A minibinder against a DUF4265 domain-containing protein

Target, a DUF4265 domain-containing protein: MSSPDTGPPRPARDDPPPPGVGRRIKVWFRFVPREDWLPYDTEGLWATRLSADTARVDNVPFLQDGVAEGETVRFTTDADGVHWATGRVADSGNCTVRVLPVPDGPLGRDARAVHERFSPFGLGGEVFSADFPLVALTVPVGADFRAIKELLVRGRDEGWWHFEVSCATEAWREA

Starting design, a 74-residue minibinder: MTEEEYEEEIEEIAKLFENRPGVKVAAFRNVRFLPDGSTEPLGAPILSPKHLTKEEVIKHAIGYAYKRIRESSQ

This is the structural model for those sequences.
């Protein structure tokens, strides 16, 4: 007798989803531009609409801190049709790690080489552009956080890359 | 997404912002790394303040990357 046998019944689906649920949309995040970084004040992320005003993030954030791929955000839509994030509704359990190879280091400016170092962990990732090889990785709940941290630190210490953790969970911090 | 779909999305986004003073869309073609090691294109347009030229934006990005490298090494 497992927990599923004693849990509440799964709800029946009584109504069709609202129009637009499941549709890919772009949700925009606002932040104060950093004078010593990329001088942008927004980042647009792909998302799957979940309701009239919520969506699940489907992109790995390069600029927005405190948000990871897979998180549910609330949004408003302005008069021009732009969807603006107003806050997180549900944490995904995922972390975001950004890795920038050292240009004169053993990996050069090679974003694929960076991502390949993480292949034992099966992490999803994105590179910012061909001209700026910033790699953003999604570290899912359940990943081997300790081993990933050790690889990140080793790569930093051996001059392969610099990194930052732009969205960390308590599980990540405790590991 | 196909190249054609990507270009249509960028054009639609640019139209949404074309009449906002002090703002323009800067679109960067990022790629997603798939589990099999291949990649697929994935656009991630962002806004750029008009008070900076394209050259100044690139200079800031390069300068920031080097600053991060030095700060992380300390």
């Amino acid at each position: 007798m497992s927990s599923p046998d004693t849990g509440p019944p799964r709800p029946a689906r009584d109504d069709p989803p609202p129009p637009g649920v499941g549709r890919r949309i772009k949700v925009w995040f606002r932040f104060v531009p950093r004078e010593d970084w990329l001088p942008y004040d927004t980042e647009g992320l792909w998302a799957t609409r979940l309701s009239a005003d919520t969506a699940r993030v489907d992109n790995v954030p390069f600029l927005q801190d405190g948000v990871a791929e897979g998180e549910t955000v609330r949004f408003t839509t302005d008069a021009d049709g732009v969807h603006w994030a107003t806050g997180r509704v549900a944490d995904s359990g995922n972390c975001t790690v950004r890795v920038l190879p050292v240009p004169d280091g053993p990996l050069g400016r090679d974003a694929r080489a960076v991502h390949e170092r993480f292949s034992p962990f099966g992490l999803g990732g994105e590179v910012f552009s061909a001209d700026f090889p910033l790699v953003a990785l999604t570290v899912p709940v359940g990943a081997d956080f300790r081993a990933i941290k050790e690889l990140l630190v080793r790569g930093r210490d051996e001059g392969w890359w610099h990194f930052e953790v732009s969205c960390a969970t308590e599980a990540w911090r405790e590991a | 997404m196909t190249e054609e779909e990507y270009e249509e999305e960028i054009e639609e986004i640019a139209k949404l912002f074309e009449n906002r003073p002090g703002v323009k869309v800067a679109a960067f073609r990022n790629v997603r790394f798939l589990p099999d090691g291949s990649t697929e294109p994935l656009g991630a347009p962002i806004l750029s303040p008009k008070h900076l030229t394209k050259e100044e934006v690139i200079k800031h990005a390069i300068g920031y990357a080097y600053k991060r490298i030095r700060e992380s090494s300390q």

The site spreads across the target's strands and the loops and helices around them. It is rich in aromatic residues, including Trp28, Trp46 and Trp84 on strands and Trp37, Tyr40, Phe128 and Phe132 on loops, and it has acidic groups at Glu69, Asp78, Asp80 and Glu126. The binder pairs backbone to backbone with the target at Gly44, Gly125 and Val127, while its two helices rest against the surrounding surface.

All structures and outcomes here come from computed predictions of the interface, not from measurements. Each variant is made from the running best, initially the starting design, and compared with it.

Phe28 to Tyr, in the binder's first strand, scores about level with the running best. The phenylalanine lies against target Tyr40, Phe128 and Ser129. The tyrosine stays on Phe128 and forms a hydrogen bond to Tyr40, but binder Ser48 loses touch with target Tyr40, as does binder Ile69 with target His162. The new bond may simply offset the lost packing, and the edit is not kept.

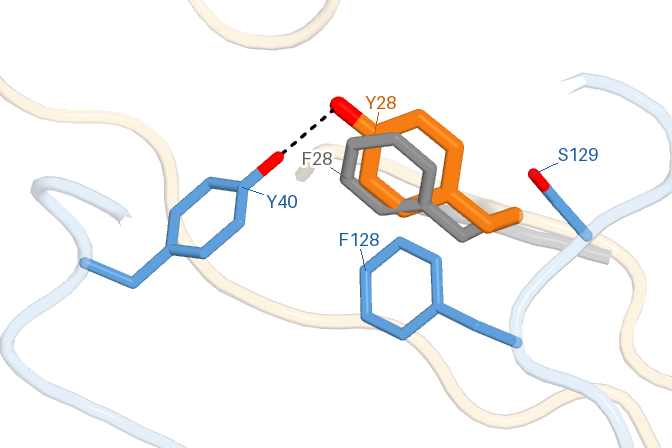
Binder Phe28 to Tyr beside target Tyr40, Phe128 and Ser129, with the old side chain gray, the new one orange and target residues blue. In every panel, a dashed line is a polar contact in that particular model; the discussion ignores those that don't recur across predictions.

Glu9 to Phe, in the binder's first helix, is predicted to bind worse. The glutamate rests against target Trp46, and although an aromatic ring might seem a good partner for tryptophan, the variant cannot be placed reliably on the target. The rigid ring may not fit where the flexible glutamate does, but there are no new contacts to confirm this. Glu9 stays.

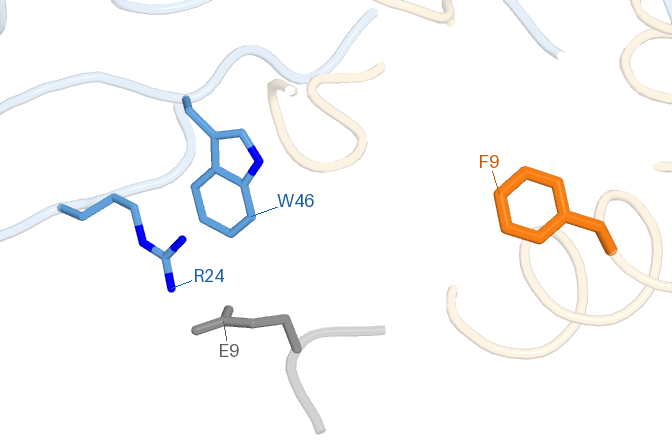
Binder Glu9 to Phe near target Arg24 and Trp46, with the variant overlaid on the earlier design's pose.

Changing binder Gly43 to Glu brings a predicted loss. This loop glycine hydrogen bonds through its backbone to target Lys26 and Trp46, whereas the glutamate variant has no dependable bound arrangement. Glycine can adopt backbone angles that are unfavorable for other residues, and the loop may need that freedom to make these bonds. The glycine is retained.

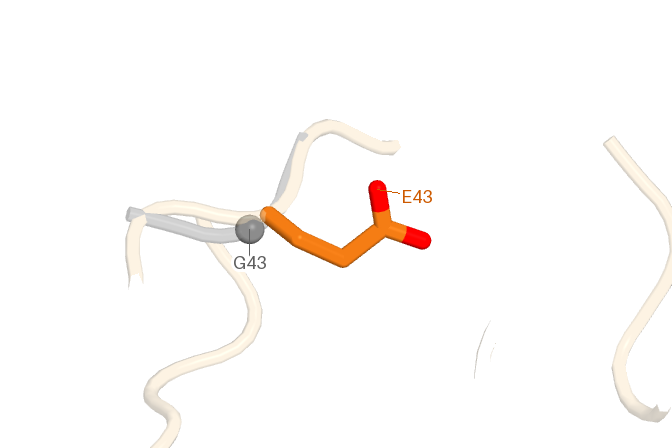
Binder Gly43 to Glu, with no target residue near enough to be drawn.

For Ser38 to Asp, in the binder's third strand, the predicted effect is neutral. The serine only grazes target Arg112, and the aspartate does the same, forming no salt bridge despite its complementary charge. Nearby, binder Leu42 trades its packing against target Trp46 for a backbone hydrogen bond to it. The running best is unchanged.

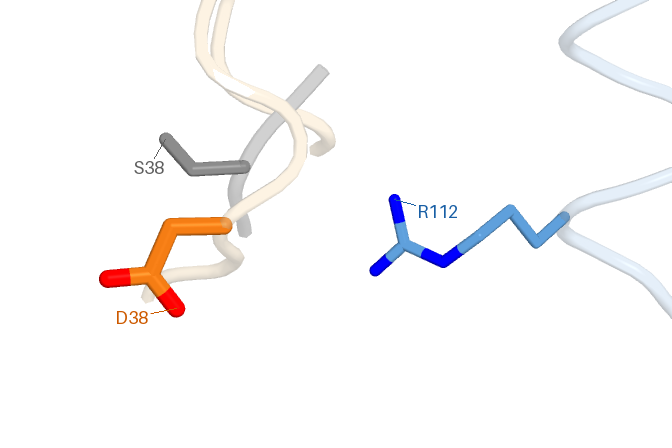
Binder Ser38 to Asp beside target Arg112.

Leu52 to Ser, in a binder loop, is predicted to bind about as well as the running best. The leucine just brushes target Pro39, and the serine has no lasting contact with the target. Binder Leu42 also comes off target Trp46. The leucine's greasy side chain appears to add little at this edge of the site, and the edit is set aside.

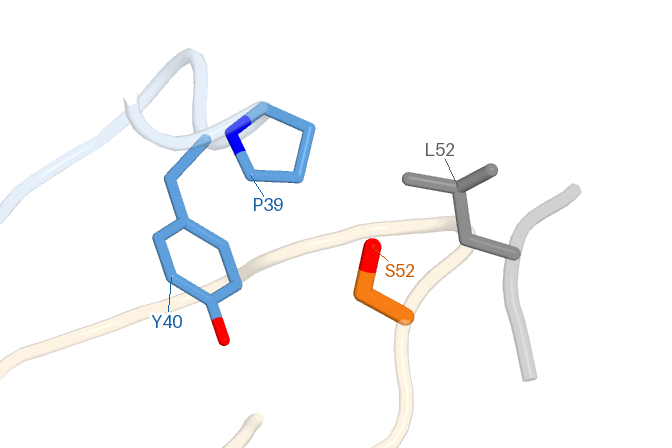
Binder Leu52 to Ser near target Pro39 and Tyr40, with the old binder overlaid on the new pose.

Ile69 to His, in the binder's second helix, gives neither a predicted gain nor a loss. The isoleucine touches target Val102 and His162, while the histidine keeps Val102 and meets Gly159 instead. The contact between binder Leu42 and target Trp46 again drops out. The position seems to accept a more polar side chain, but Ile69 remains.

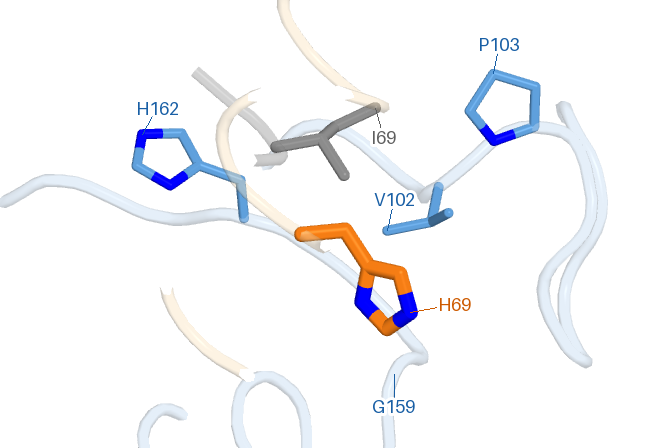
Binder Ile69 to His among target Val102, Pro103, Gly159 and His162.

With Ser73 changed to Leu, near the binder's C terminus, the variant scores about the same. Neither side chain makes a persistent contact with the target in this design, so the added hydrophobic surface presumably has nothing to bury itself against. The edit is not carried forward.

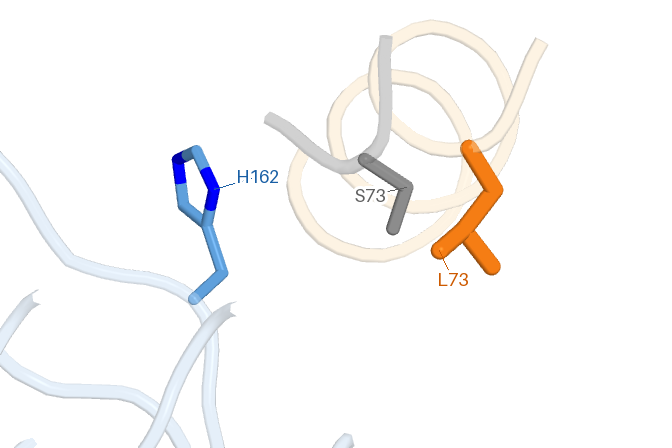
Binder Ser73 to Leu, shown with target His162.

Binder Ile69 to Ser leaves predicted binding essentially unchanged. The smaller serine still reaches target Val102 but not His162, which binder Arg68 now contacts. Binder Ala26 also meets target Tyr40, and binder His60 hydrogen bonds to the backbone of target Trp37. In exchange, binder Gly43 loses its bond to target Trp46, and binder Ala65 leaves target Phe132. Together with the histidine variant, this suggests that position 69 does not depend on a hydrophobic side chain. The starting design remains the running best.

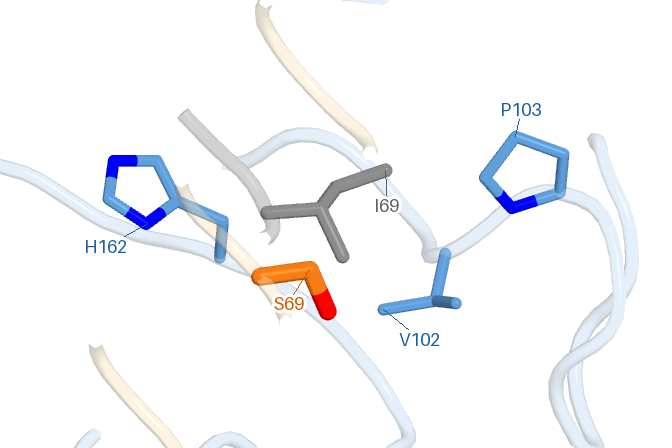
Binder Ile69 to Ser beside target Val102, Pro103 and His162.

Arg32 to Met, in the binder's second strand, scores below the running best. The arginine forms salt bridges with target Glu69 and Glu126, lies along Glu126, and donates a hydrogen bond to the backbone of target Asp58. With methionine, the modelled complex is too uncertain to read contacts from. Methionine is also long and flexible, so the likely cause is the missing charge and hydrogen bond donors in an acidic patch. Arg32 is kept.

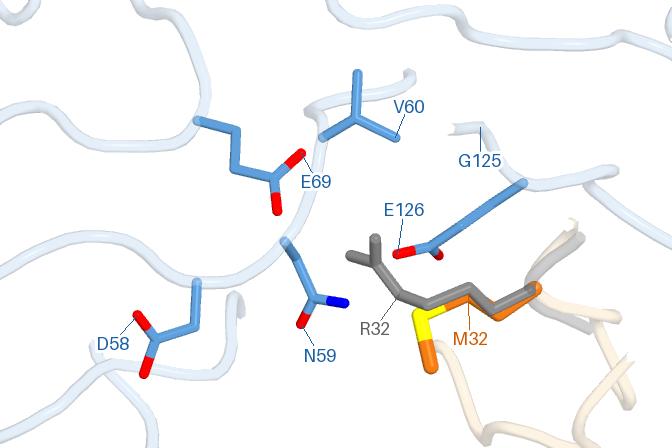
Binder Arg32 to Met among target Asp58, Asn59, Val60, Glu69, Gly125 and Glu126.

The predicted effect of Arg20 to Phe, in the loop after the binder's first helix, is negative. The arginine pairs with target Asp78 and Asp80, and the phenylalanine variant finds no convincing position on the target. Hydrophobic target residues Val82 and Trp84 are close by, but a neutral ring probably cannot make up for the salt bridges. The edit is dropped.

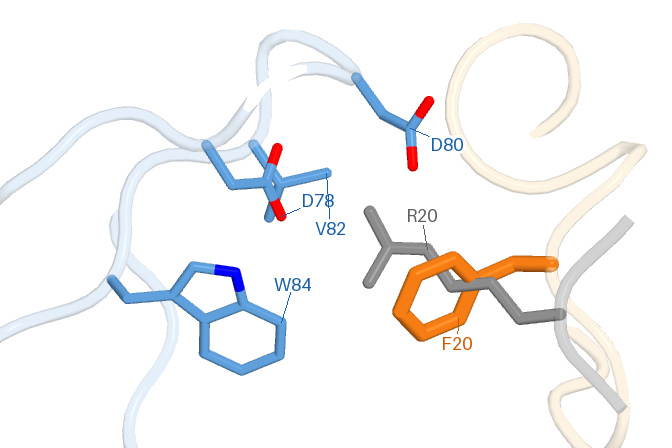
Binder Arg20 to Phe near target Asp78, Asp80, Val82 and Trp84.

Pro45 to Met, in the binder's fourth strand, produces a large predicted gain. The proline touches target Lys26 and makes a backbone hydrogen bond with target Gly44. Methionine preserves both and extends to target Trp28 and Trp46, although binder Phe28 loses contact with target Tyr40. A flexible chain with a polarizable sulfur fits well against aromatic rings, so the gain plausibly comes from covering tryptophan surface that proline cannot reach. This variant becomes the running best.

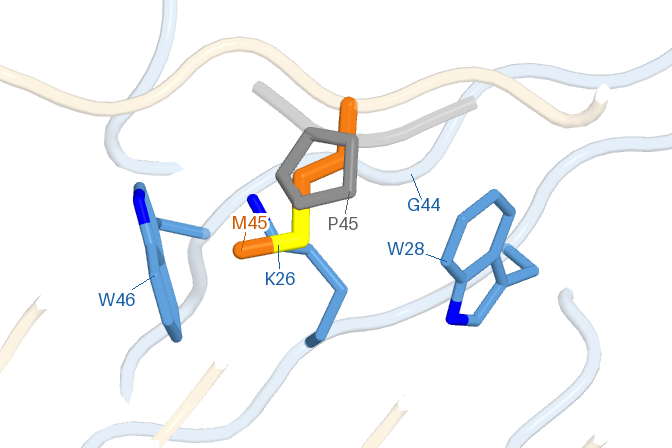
Binder Pro45 to Met among target Lys26, Trp28, Gly44 and Trp46.

Pro41 to Leu, in the binder's third strand, scores above the Met45 design. Neither residue holds a contact with the target, so direct packing does not explain the result. Elsewhere, binder Asn30 gains a hydrogen bond to target Asn59, and binder Tyr64 settles against target Leu38. Replacing proline restores a backbone NH and eases the limits on backbone angles, which may let the strand and its neighbors sit better. Leu41 joins Met45 in the running best.

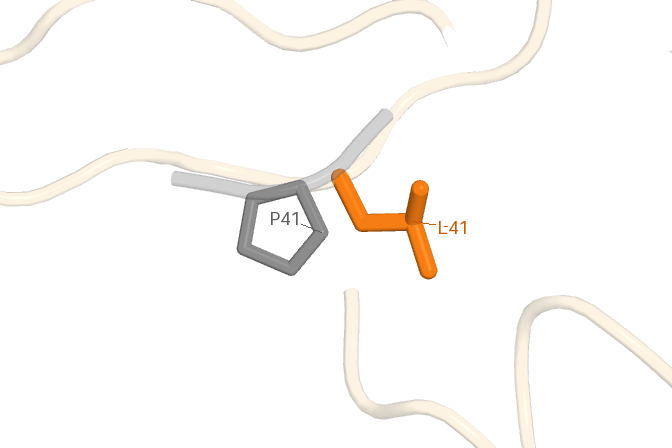
Binder Pro41 to Leu, with no target residue close enough to show.

Ala61 to Leu, in the binder's second helix, is predicted to bind better. In the running best the alanine touches only target Phe132, while leucine reaches Leu63 and Phe128 as well. Binder Pro49 also gains contact with target Pro39 and Tyr40, and binder Arg68 leaves target Asp36 and forms a salt bridge with target Asp65. Binder Tyr64 loses target Pro39. The larger side chain probably fills space in a hydrophobic cluster, though the surrounding shifts may contribute. Leu61 is carried forward.

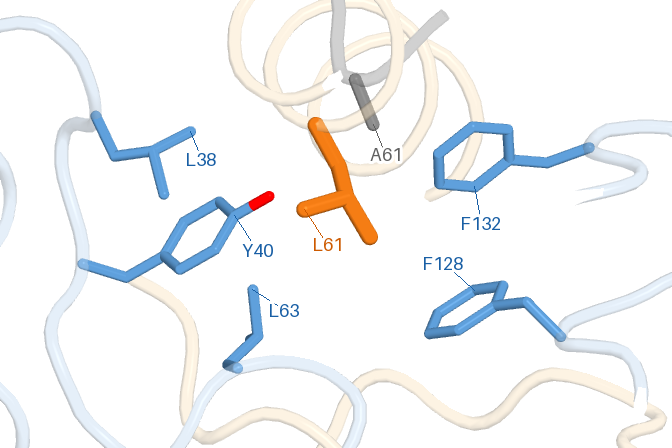
Binder Ala61 to Leu among target Leu38, Tyr40, Leu63, Phe128 and Phe132.

Lys67 to Arg, further along the same binder helix, makes no appreciable difference to predicted binding. Both side chains lie against target Trp37. Each offers a long chain ending in a positive charge, which suits a tryptophan ring, so they appear interchangeable here. Lys67 stays.

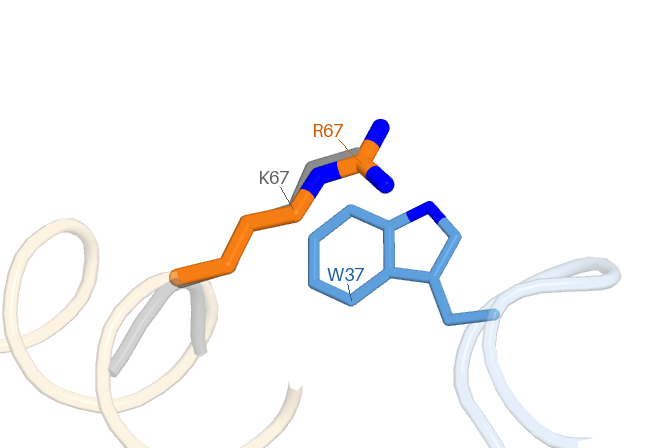
Binder Lys67 to Arg beside target Trp37.

Phe17 to Ile, in the binder's first helix, scores on a par with the running best. The phenylalanine spans target Trp28, Val82 and Trp84, of which the isoleucine retains only Val82. Binder Leu16 loses target Val82, but binder Ile13 picks up target Trp28, which may partly compensate for the missing ring. The edit is not adopted.

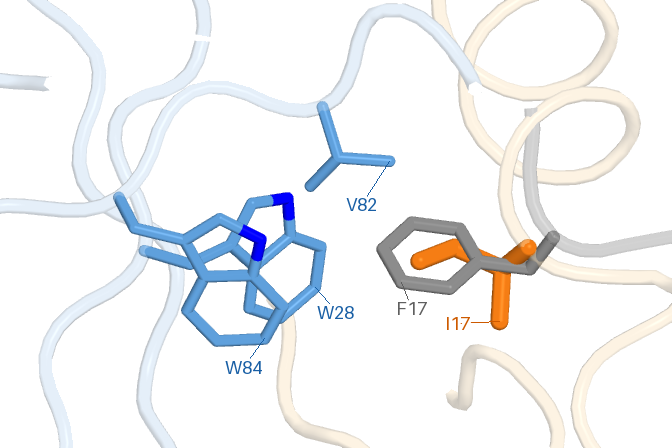
Binder Phe17 to Ile beside target Trp28, Val82 and Trp84.

The best design overall combines Pro45 to Met, Pro41 to Leu and Ala61 to Leu. It is predicted to bind far better than the starting design, and its interface is modelled with confidence.

Final design: MTEEEYEEEIEEIAKLFENRPGVKVAAFRNVRFLPDGSTELLGAMILSPKHLTKEEVIKHLIGYAYKRIRESSQ

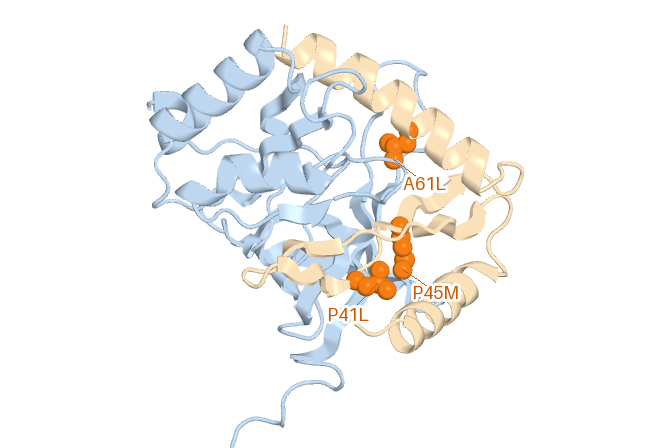
The whole final complex, with the target pale blue, the binder pale orange and the side chains that differ from the start as orange spheres.

The predictions favor a binder that pairs its strands with the target's backbone and extends hydrophobic side chains into the aromatic patches alongside. That means methionine rather than proline at binder position 45, against target Trp28 and Trp46, and leucine rather than alanine at binder position 61, against target Leu63, Phe128 and Phe132. Leucine is also preferred to proline at binder position 41, apparently for an indirect reason. At the acidic patches the predictions favor positive charge, with binder Arg20 facing target Asp78 and Asp80, and binder Arg32 facing target Glu69 and Glu126. Binder Asn30, Val31, Phe33, Leu47 and Tyr66 also sit in the modelled interface, though no variant tests them.

The predictions argue against swapping either of those arginines for a hydrophobic residue, putting glutamate in place of binder Gly43, or putting phenylalanine in place of binder Glu9. Binder positions 17, 28, 38, 52, 67, 69 and 73 tolerate the substitutions tried, with no clear predicted gain or loss.